The target is the gamma subunit of glutaconyl-CoA decarboxylase from Clostridia, or possibly one domain of it.

Target sequence: MSVAVNAPMAGKLISVDVKVGDAVKKGDPVATVEAMKMLIKVFAPSDGTVASIDAEPNTNVDPAKAIITLG

Starting antibody Fv, numbered sequentially along each chain: VH: QVQLKQSGPGLVQPSQSLSITCTVSGFSLTDRVLHWVRQSPGKGLEWLGVINLDGETYYNTPFTSRLSINKDNSKSQVFFKMNSLQSNDTAIYYCARTGEPGGIEFDYWGQGTLVTVSA VL: DILLTQSPVILSVSPGERVSFSCRASQSVQIYLHWYQQRTNGSPRLLIKYADQLQSGIPSRFSGSGSGTDFTLSINSVESEDIADYYCQQIGEDAITFGAGTKLELK

Computed backbone of the complex, before any changes:
């Protein structure tokens, strides 16, 4: 089963801090989004392996679209 | 130990300005972000705004025209100013820090400043 | 705006009982939900961050669970010092918002 990792709010994706194939644990920081003039960390919602990177840095993201898919 | 100490309580006349100083210790304003939150019987806890590590600010939409937050890192002080107060601005005002720069959980809060706006 | 609805408004329990607090979001907040305790005349105190992570220094009788829209704070054996108001908090699209709170009182 796959799990989407989304931005906590609308913003600009600054970086994706993991790579396809990386193992992550729930609560690990996996990306950074700029919103409200803050750099906000995006955290893995569950344990998993990074299956894909679904957004590019310097693009807009929001809670409806995945940045990362965990498998 | 981490402390956020706020300037004392205030009685404010309608249309006047509110100023609160939050003095921090046990951490540096270059390492942690400060937010302001108020608490009133009518609206409960309301987030007001944030001043980031670099001094950029972001204010909750209802307050953008009358809120000004500044800081002096060398003095460990954050300055909160809100203009044009009305009776529904009566509340306890808090400064609060994030547990980490990219977080939005508030791990330490000031003691609060009761602000009463006379009718 | 994301609305946080806390229920019940008041919880009345005896010491030693298990109690649970509910927070529901009007749309998914994923894991970005935090819980605070506020005692009479006190400032809010962070208990649980990111839905289920116990904050350092908080007694292990407190726990959190949930994701998406339904979240629970639990105290597995209530003590008299736990008498307080409890609030949930999330990040919204352009603002941080809080629930209206649940009051815990002793019978």

Everything said here about structures and binding comes from computational predictions, not measurements.

Round 1 tries heavy N52D with light Y32F/Y50L on the starting design, our first reference. Heavy N52 hydrogen-bonds to the backbone of target K37 and touches M38. Both light tyrosines rest against target F43, and Y32 also contacts P8 and hydrogen-bonds to the F43 backbone. One would expect this variant to bind more weakly than the reference. It has no reliable pose, so new contacts are unknown. Losing the asparagine and Y32 side-chain hydrogen-bond donors is a plausible cause.

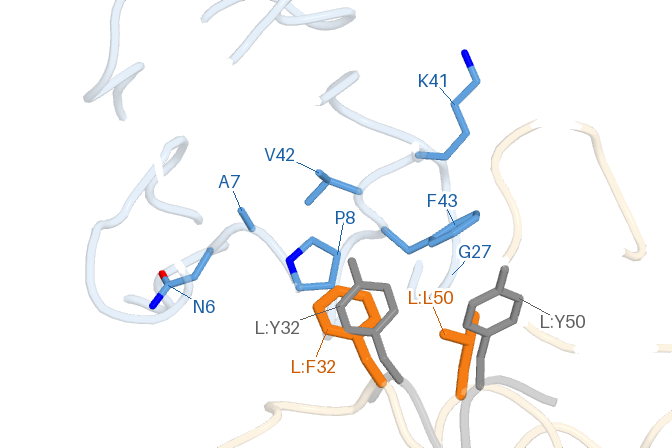
Light Y32F/Y50L near target P8 and F43, with old side chains gray, new ones orange and target residues blue. Each close-up shows one of several predicted models, with close polar atoms joined by dashes; the text follows the consensus of the predictions, so the two can differ.

Round 2 is light Y32W/I91L. Y32 sits against target P8 and F43, while I91, in CDR-L3, meets M9 and M36. With these mutations, binding is expected to decrease relative to the reference. The model cannot place the antibody with confidence. Both swaps look conservative, but tryptophan is bulkier and lacks the hydroxyl, and leucine branches differently, so either could spoil a close fit.

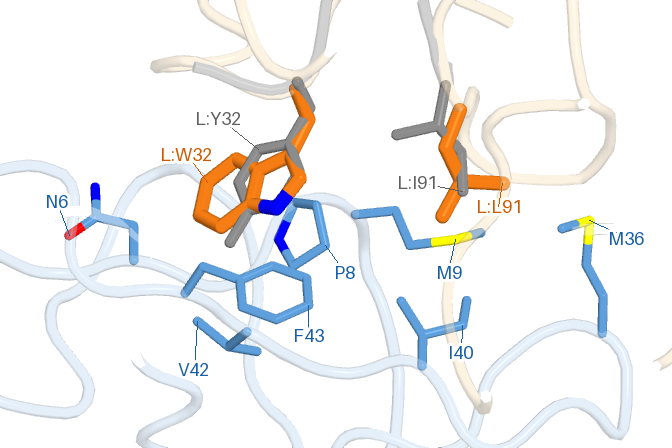
Light Y32W/I91L beside target P8, M9, M36 and F43.

In round 3, light D52N/G92A changes an aspartate that forms a salt bridge with target K26 and a glycine that grazes M9. Applied to the reference, the pair is predicted to disfavor binding. No dependable pose emerges. Asparagine keeps roughly the shape of aspartate without its charge, so the salt bridge is a suspect, though the added methyl at light 92 could also matter.

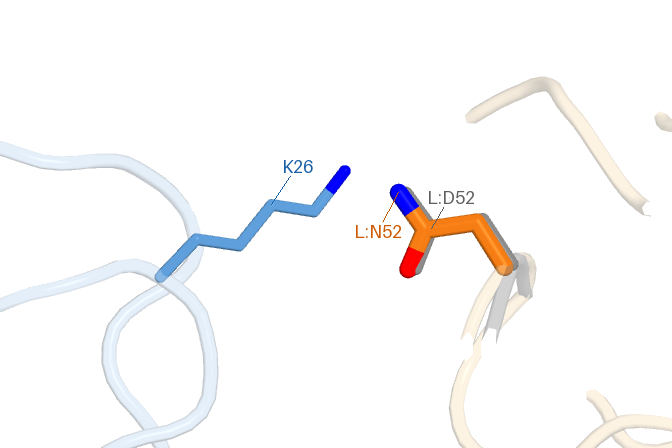
Light D52N next to target K26.

Round 4 tests light I91Q alone, replacing the isoleucine that lies against target M9 and M36. Bottom line: improved predicted binding, and this becomes the reference. Glutamine only brushes target P8, M9 and I40. Elsewhere, heavy I104 and light D94 pick up target M36, while heavy H35 loses M38 and heavy Y58 loses K37. The interface seems to settle differently, but these contacts do not clearly explain the gain.

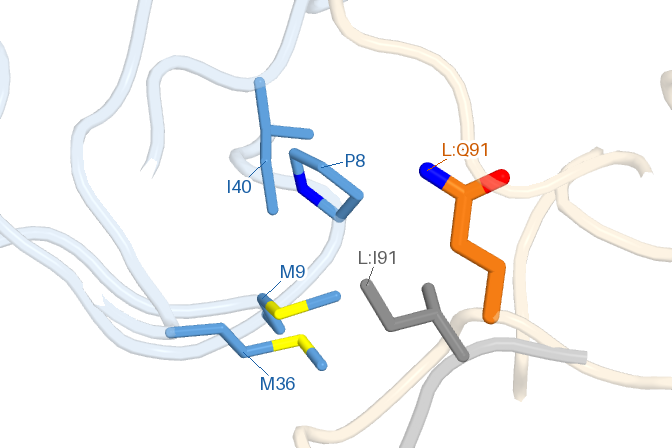
Light I91Q among target P8, M9, M36 and I40.

Round 5 combines heavy D54K with light Q91I/D94E. Heavy D54 has no lasting target contact, light Q91 has only its glancing ones, and light D94 leans on target M36. One would expect this variant to bind much more tightly than the reference, so it takes over. The restored isoleucine regains target M9 and M36, the heavy H35 and Y58 contacts return, and heavy I104 leaves M36. Light E94 only skims M36, and heavy K54 makes no consistent contact. With light 91 back where it began, the advantage over the start lies with D54K and D94E, though the contacts do not show which matters or why.

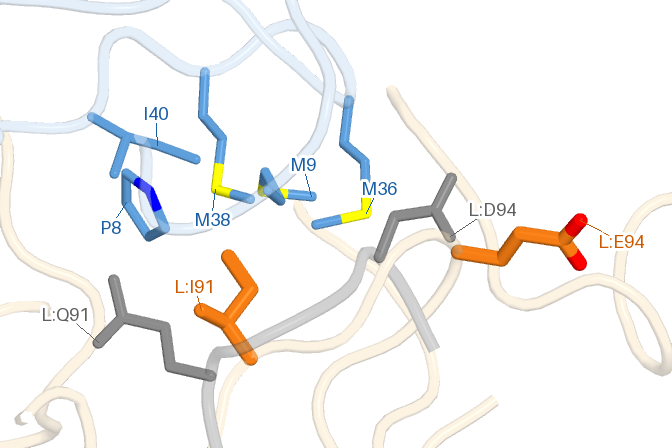
Light Q91I/D94E near target M9, M36 and I40.

Round 6 moves to CDR-H3 with heavy G102K/I104T. G102 forms a backbone-to-backbone hydrogen bond with target K41, and I104 touches I40. With both changes, binding is expected to increase, and they are carried forward. Heavy K102 keeps the backbone bond, adds a hydrogen bond to target T32, and lies along T32, L39, I40 and K41. Heavy T104 still meets I40. A long side chain covering strand surface that glycine leaves bare is an attractive explanation, but the threonine may share the credit.

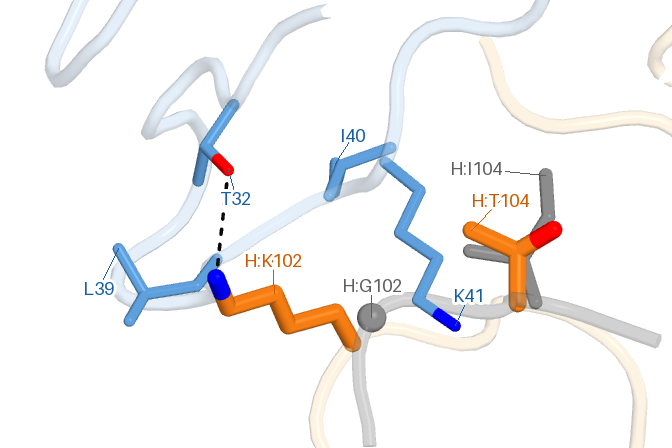
Heavy G102K/I104T against target T32, L39, I40 and K41.

Round 7 is light G92R/E94N/A95L. All three original residues sit at the fringe of target M36, and G92 also brushes M9. Applied to the reference, this set is predicted to strongly disfavor binding. Light R92 reaches target P63, N94 settles against M36, and L95 remains peripheral. Added contact evidently need not help. Extra bulk or a more positive charge may strain CDR-L3, but the contacts leave the cause open.

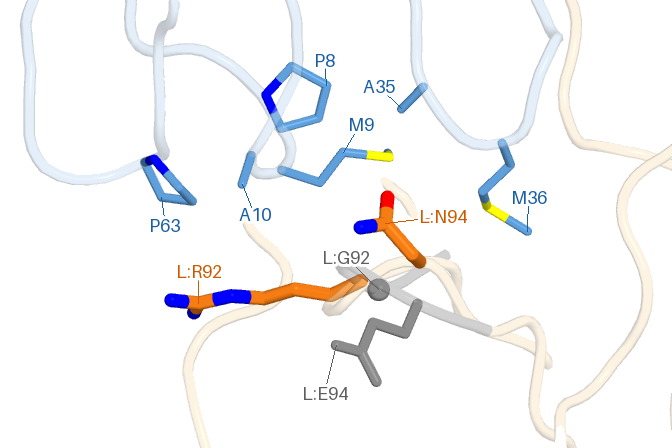
Light G92R/E94N near target M9, M36 and P63.

Round 8, light Y50A/I91N, changes the tyrosine on target F43 and the isoleucine now touching M9, M36 and I40. Bottom line: much poorer predicted binding. There is no trustworthy pose to inspect. Alanine removes a ring that suits the exposed phenylalanine, and asparagine may be too short for its site. Polarity at light 91 is not a sufficient explanation, given how glutamine fares in round 4.

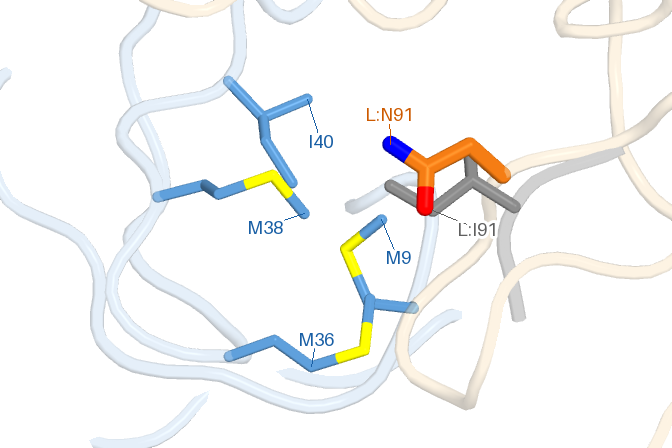
Light I91N, laid onto the reference pose, near target M9, M36, M38 and I40.

Round 9 tries heavy N52E/E100D/K102E. N52 bonds to the target K37 backbone, E100 rests against K41 and forms a salt bridge with it, and K102 spans T32 and L39 through K41. One would expect this variant to bind far more weakly than the reference. Heavy E52 touches K37 without the hydrogen bond, D100 keeps only the salt bridge, and E102 loses T32 while keeping its other contacts. Heavy E56 trades packing for a salt bridge with K37. Acids might seem natural partners for these target lysines, but the lost hydrogen bonds and packing probably count for more.

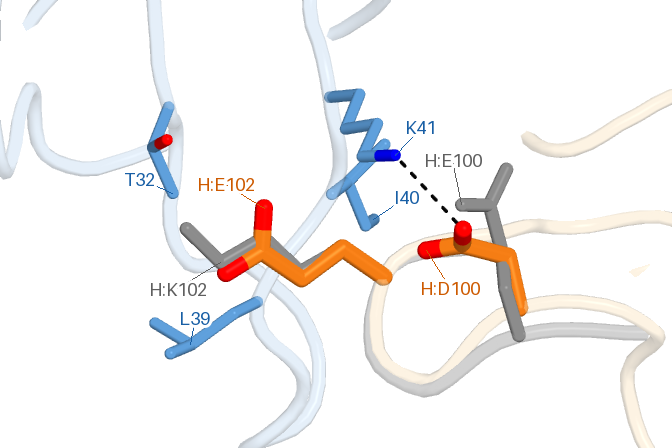
Heavy K102E/E100D beside target T32, L39, I40 and K41.

Round 10 pairs heavy N52G/Y58G with light Y50R. Heavy N52 holds the target K37 backbone, heavy Y58 covers M36 and K37, and light Y50 meets F43. Once these are introduced, binding is expected to fall sharply. The prediction settles on no convincing arrangement. The glycines strip CDR-H2 of two contacting side chains and may loosen it, while arginine replaces an aromatic partner of F43. Their separate costs are unknown.

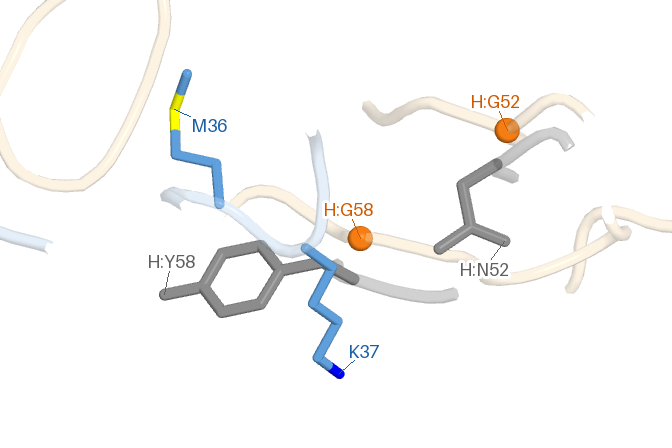
Heavy Y58G/N52G at target M36 and K37.

Round 11 tests heavy Y58P alone, changing the ring that lies over target M36 and K37. Applied to the reference, it is predicted to disfavor binding substantially. Proline still touches both residues, so the identity of its partners does not explain the drop. It offers less surface than tyrosine and lacks a backbone NH, which could distort this stretch of the antibody.

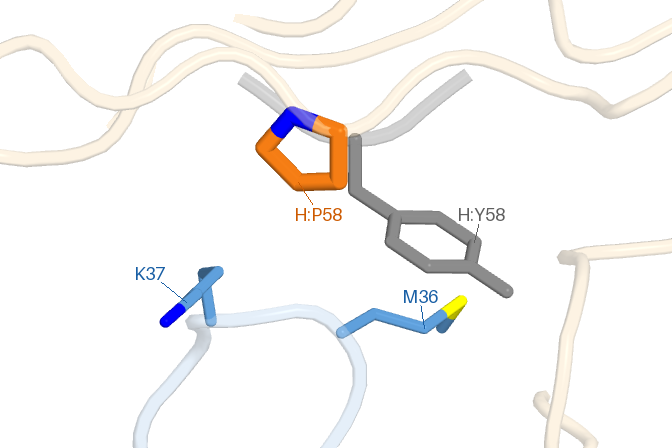
Heavy Y58P against target M36 and K37.

Round 12 is light Y32K. The tyrosine contacts target P8 and F43 and hydrogen-bonds to the F43 backbone. Bottom line: far poorer binding in the model. The pose is too uncertain to read, but this mutation stands alone. A flexible, charged lysine is probably a poor substitute for a flat ring between nonpolar neighbors. The variants carrying phenylalanine and tryptophan here, each with other mutations, are also consistent with a need for both ring and hydroxyl.

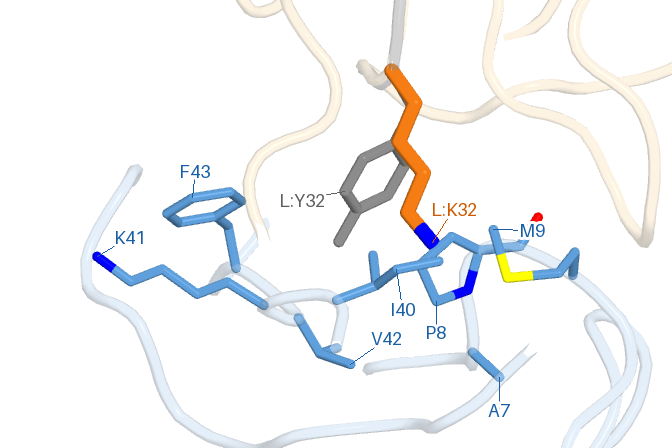
Light Y32K, laid onto the reference pose, near target P8 and F43.

Round 13 combines heavy V50Y with light D52I. The valine touches target M38, and the aspartate pairs with K26. One would expect this variant to bind much less tightly than the reference. Heavy Y50 keeps M38 and hydrogen-bonds to the backbone of M36, K37 and M38, while light I52 has no stable target contact. Light Y32 gains a bond to the K41 backbone, light I91 gains M38, and heavy K102 loses I40. The new bonds apparently cannot offset the missing salt bridge, possible crowding by the larger ring, or both.

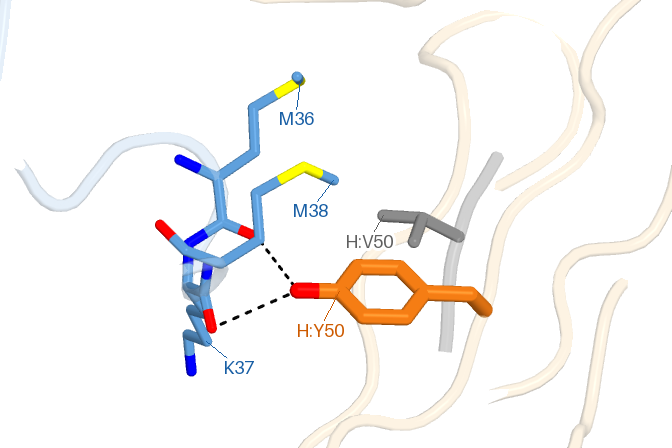
Heavy V50Y beside target M36, K37 and M38.

Round 14 is heavy T57I with light Y50P. The threonine just grazes target K37, and the tyrosine sits on F43. With this pair, binding is expected to drop steeply relative to the reference. Each new residue keeps its predecessor's partner, so there is no obvious lost contact to blame. Proline may cover F43 poorly or bend CDR-L2, though the isoleucine cannot be excluded as a cause.

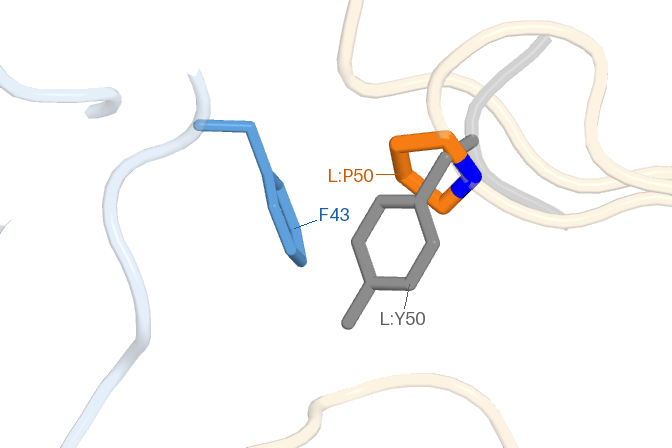
Light Y50P next to target F43.

Round 15 tries light I91L/E94G. I91 contacts target M9, M36 and I40, and E94 skims M36. Applied to the reference, these mutations are predicted to disfavor binding. Leucine keeps M9 and I40 but swaps M36 for P8, and glycine remains at the edge of M36. Glutamine at light 91 also gives up M36 and fares well, so that loss is not the whole story. Removing the glutamate may contribute.

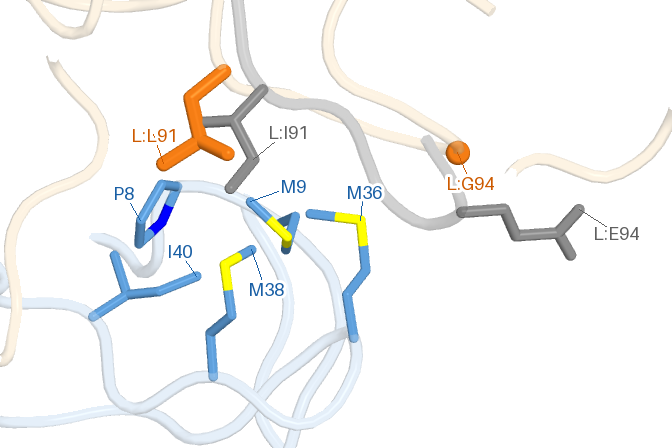
Light I91L/E94G among target P8, M9, M36 and I40.

Round 16 is heavy N52R/Y58D/T104P. N52 bonds to the target K37 backbone, Y58 lies over M36 and K37, and T104 touches I40. Bottom line: markedly poorer predicted binding. No pose is credible enough to yield contacts. Arginine brings positive charge toward K37, aspartate removes a broad packing surface, and proline constrains CDR-H3, any of which could be responsible.

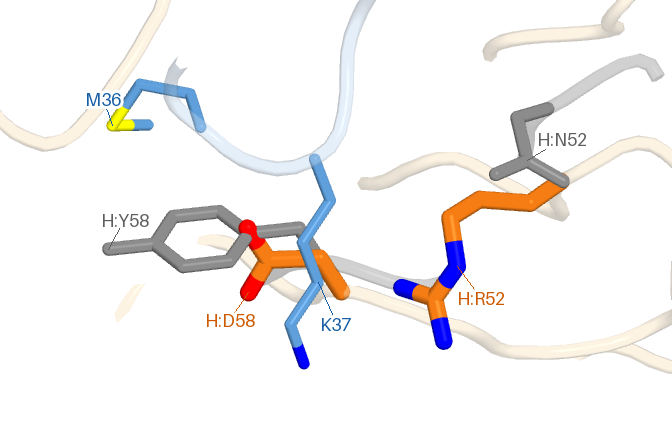
Heavy N52R/Y58D near target M36 and K37.

The best design overall comes from round 6 and carries heavy D54K/G102K/I104T and light D94E. It is predicted to bind far better than the start, with a confidently modelled interface.

Final sequence: VH: QVQLKQSGPGLVQPSQSLSITCTVSGFSLTDRVLHWVRQSPGKGLEWLGVINLKGETYYNTPFTSRLSINKDNSKSQVFFKMNSLQSNDTAIYYCARTGEPKGTEFDYWGQGTLVTVSA VL: DILLTQSPVILSVSPGERVSFSCRASQSVQIYLHWYQQRTNGSPRLLIKYADQLQSGIPSRFSGSGSGTDFTLSINSVESEDIADYYCQQIGEEAITFGAGTKLELK

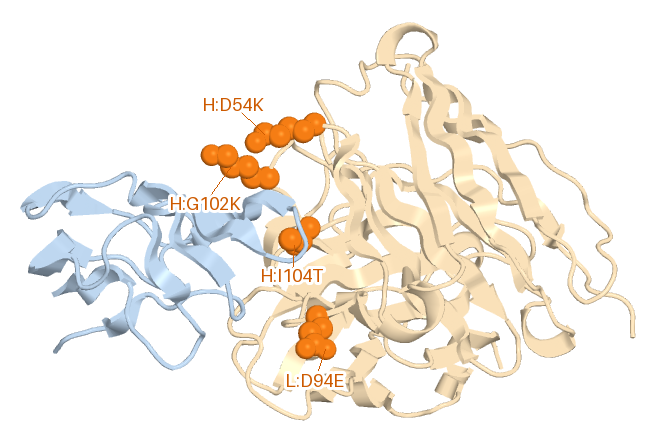
The final complex, with the target pale blue, the antibody pale orange and side chains that differ from the start as orange spheres.

The predictions favor a binder that covers this target's exposed nonpolar side chains while hydrogen-bonding to its backbone. Around target P8 and F43, they favor tyrosines at light 32 and 50, with light D52 nearby to pair with K26. At the target's M36 to M38 turn, they favor a broad ring at heavy 58, an asparagine donor at heavy 52 and a compact valine at heavy 50, supported by heavy H35 and W47. Only the tyrosines at light 32 and heavy 58 have single mutations backing them.

Along target L39 to K41, the favored combination is a long lysine at heavy 102 that reaches T32, threonine at heavy 104, and glutamate at heavy 100 facing K41. Light 91 takes isoleucine against M9, M36 and I40 in the best design, although glutamine is predicted to do better in the starting background. Heavy K54 and light E94 are worth keeping together, even though their contacts are unrevealing.

The predictions argue against replacing the contacting tyrosines, putting proline in these CDRs, neutralizing light D52, or loading CDR-L3 with bulk, though much of that evidence comes from combined mutations. They also discourage choosing a variant simply because it adds a salt bridge or hydrogen bond, since such gains here can accompany much weaker predicted binding.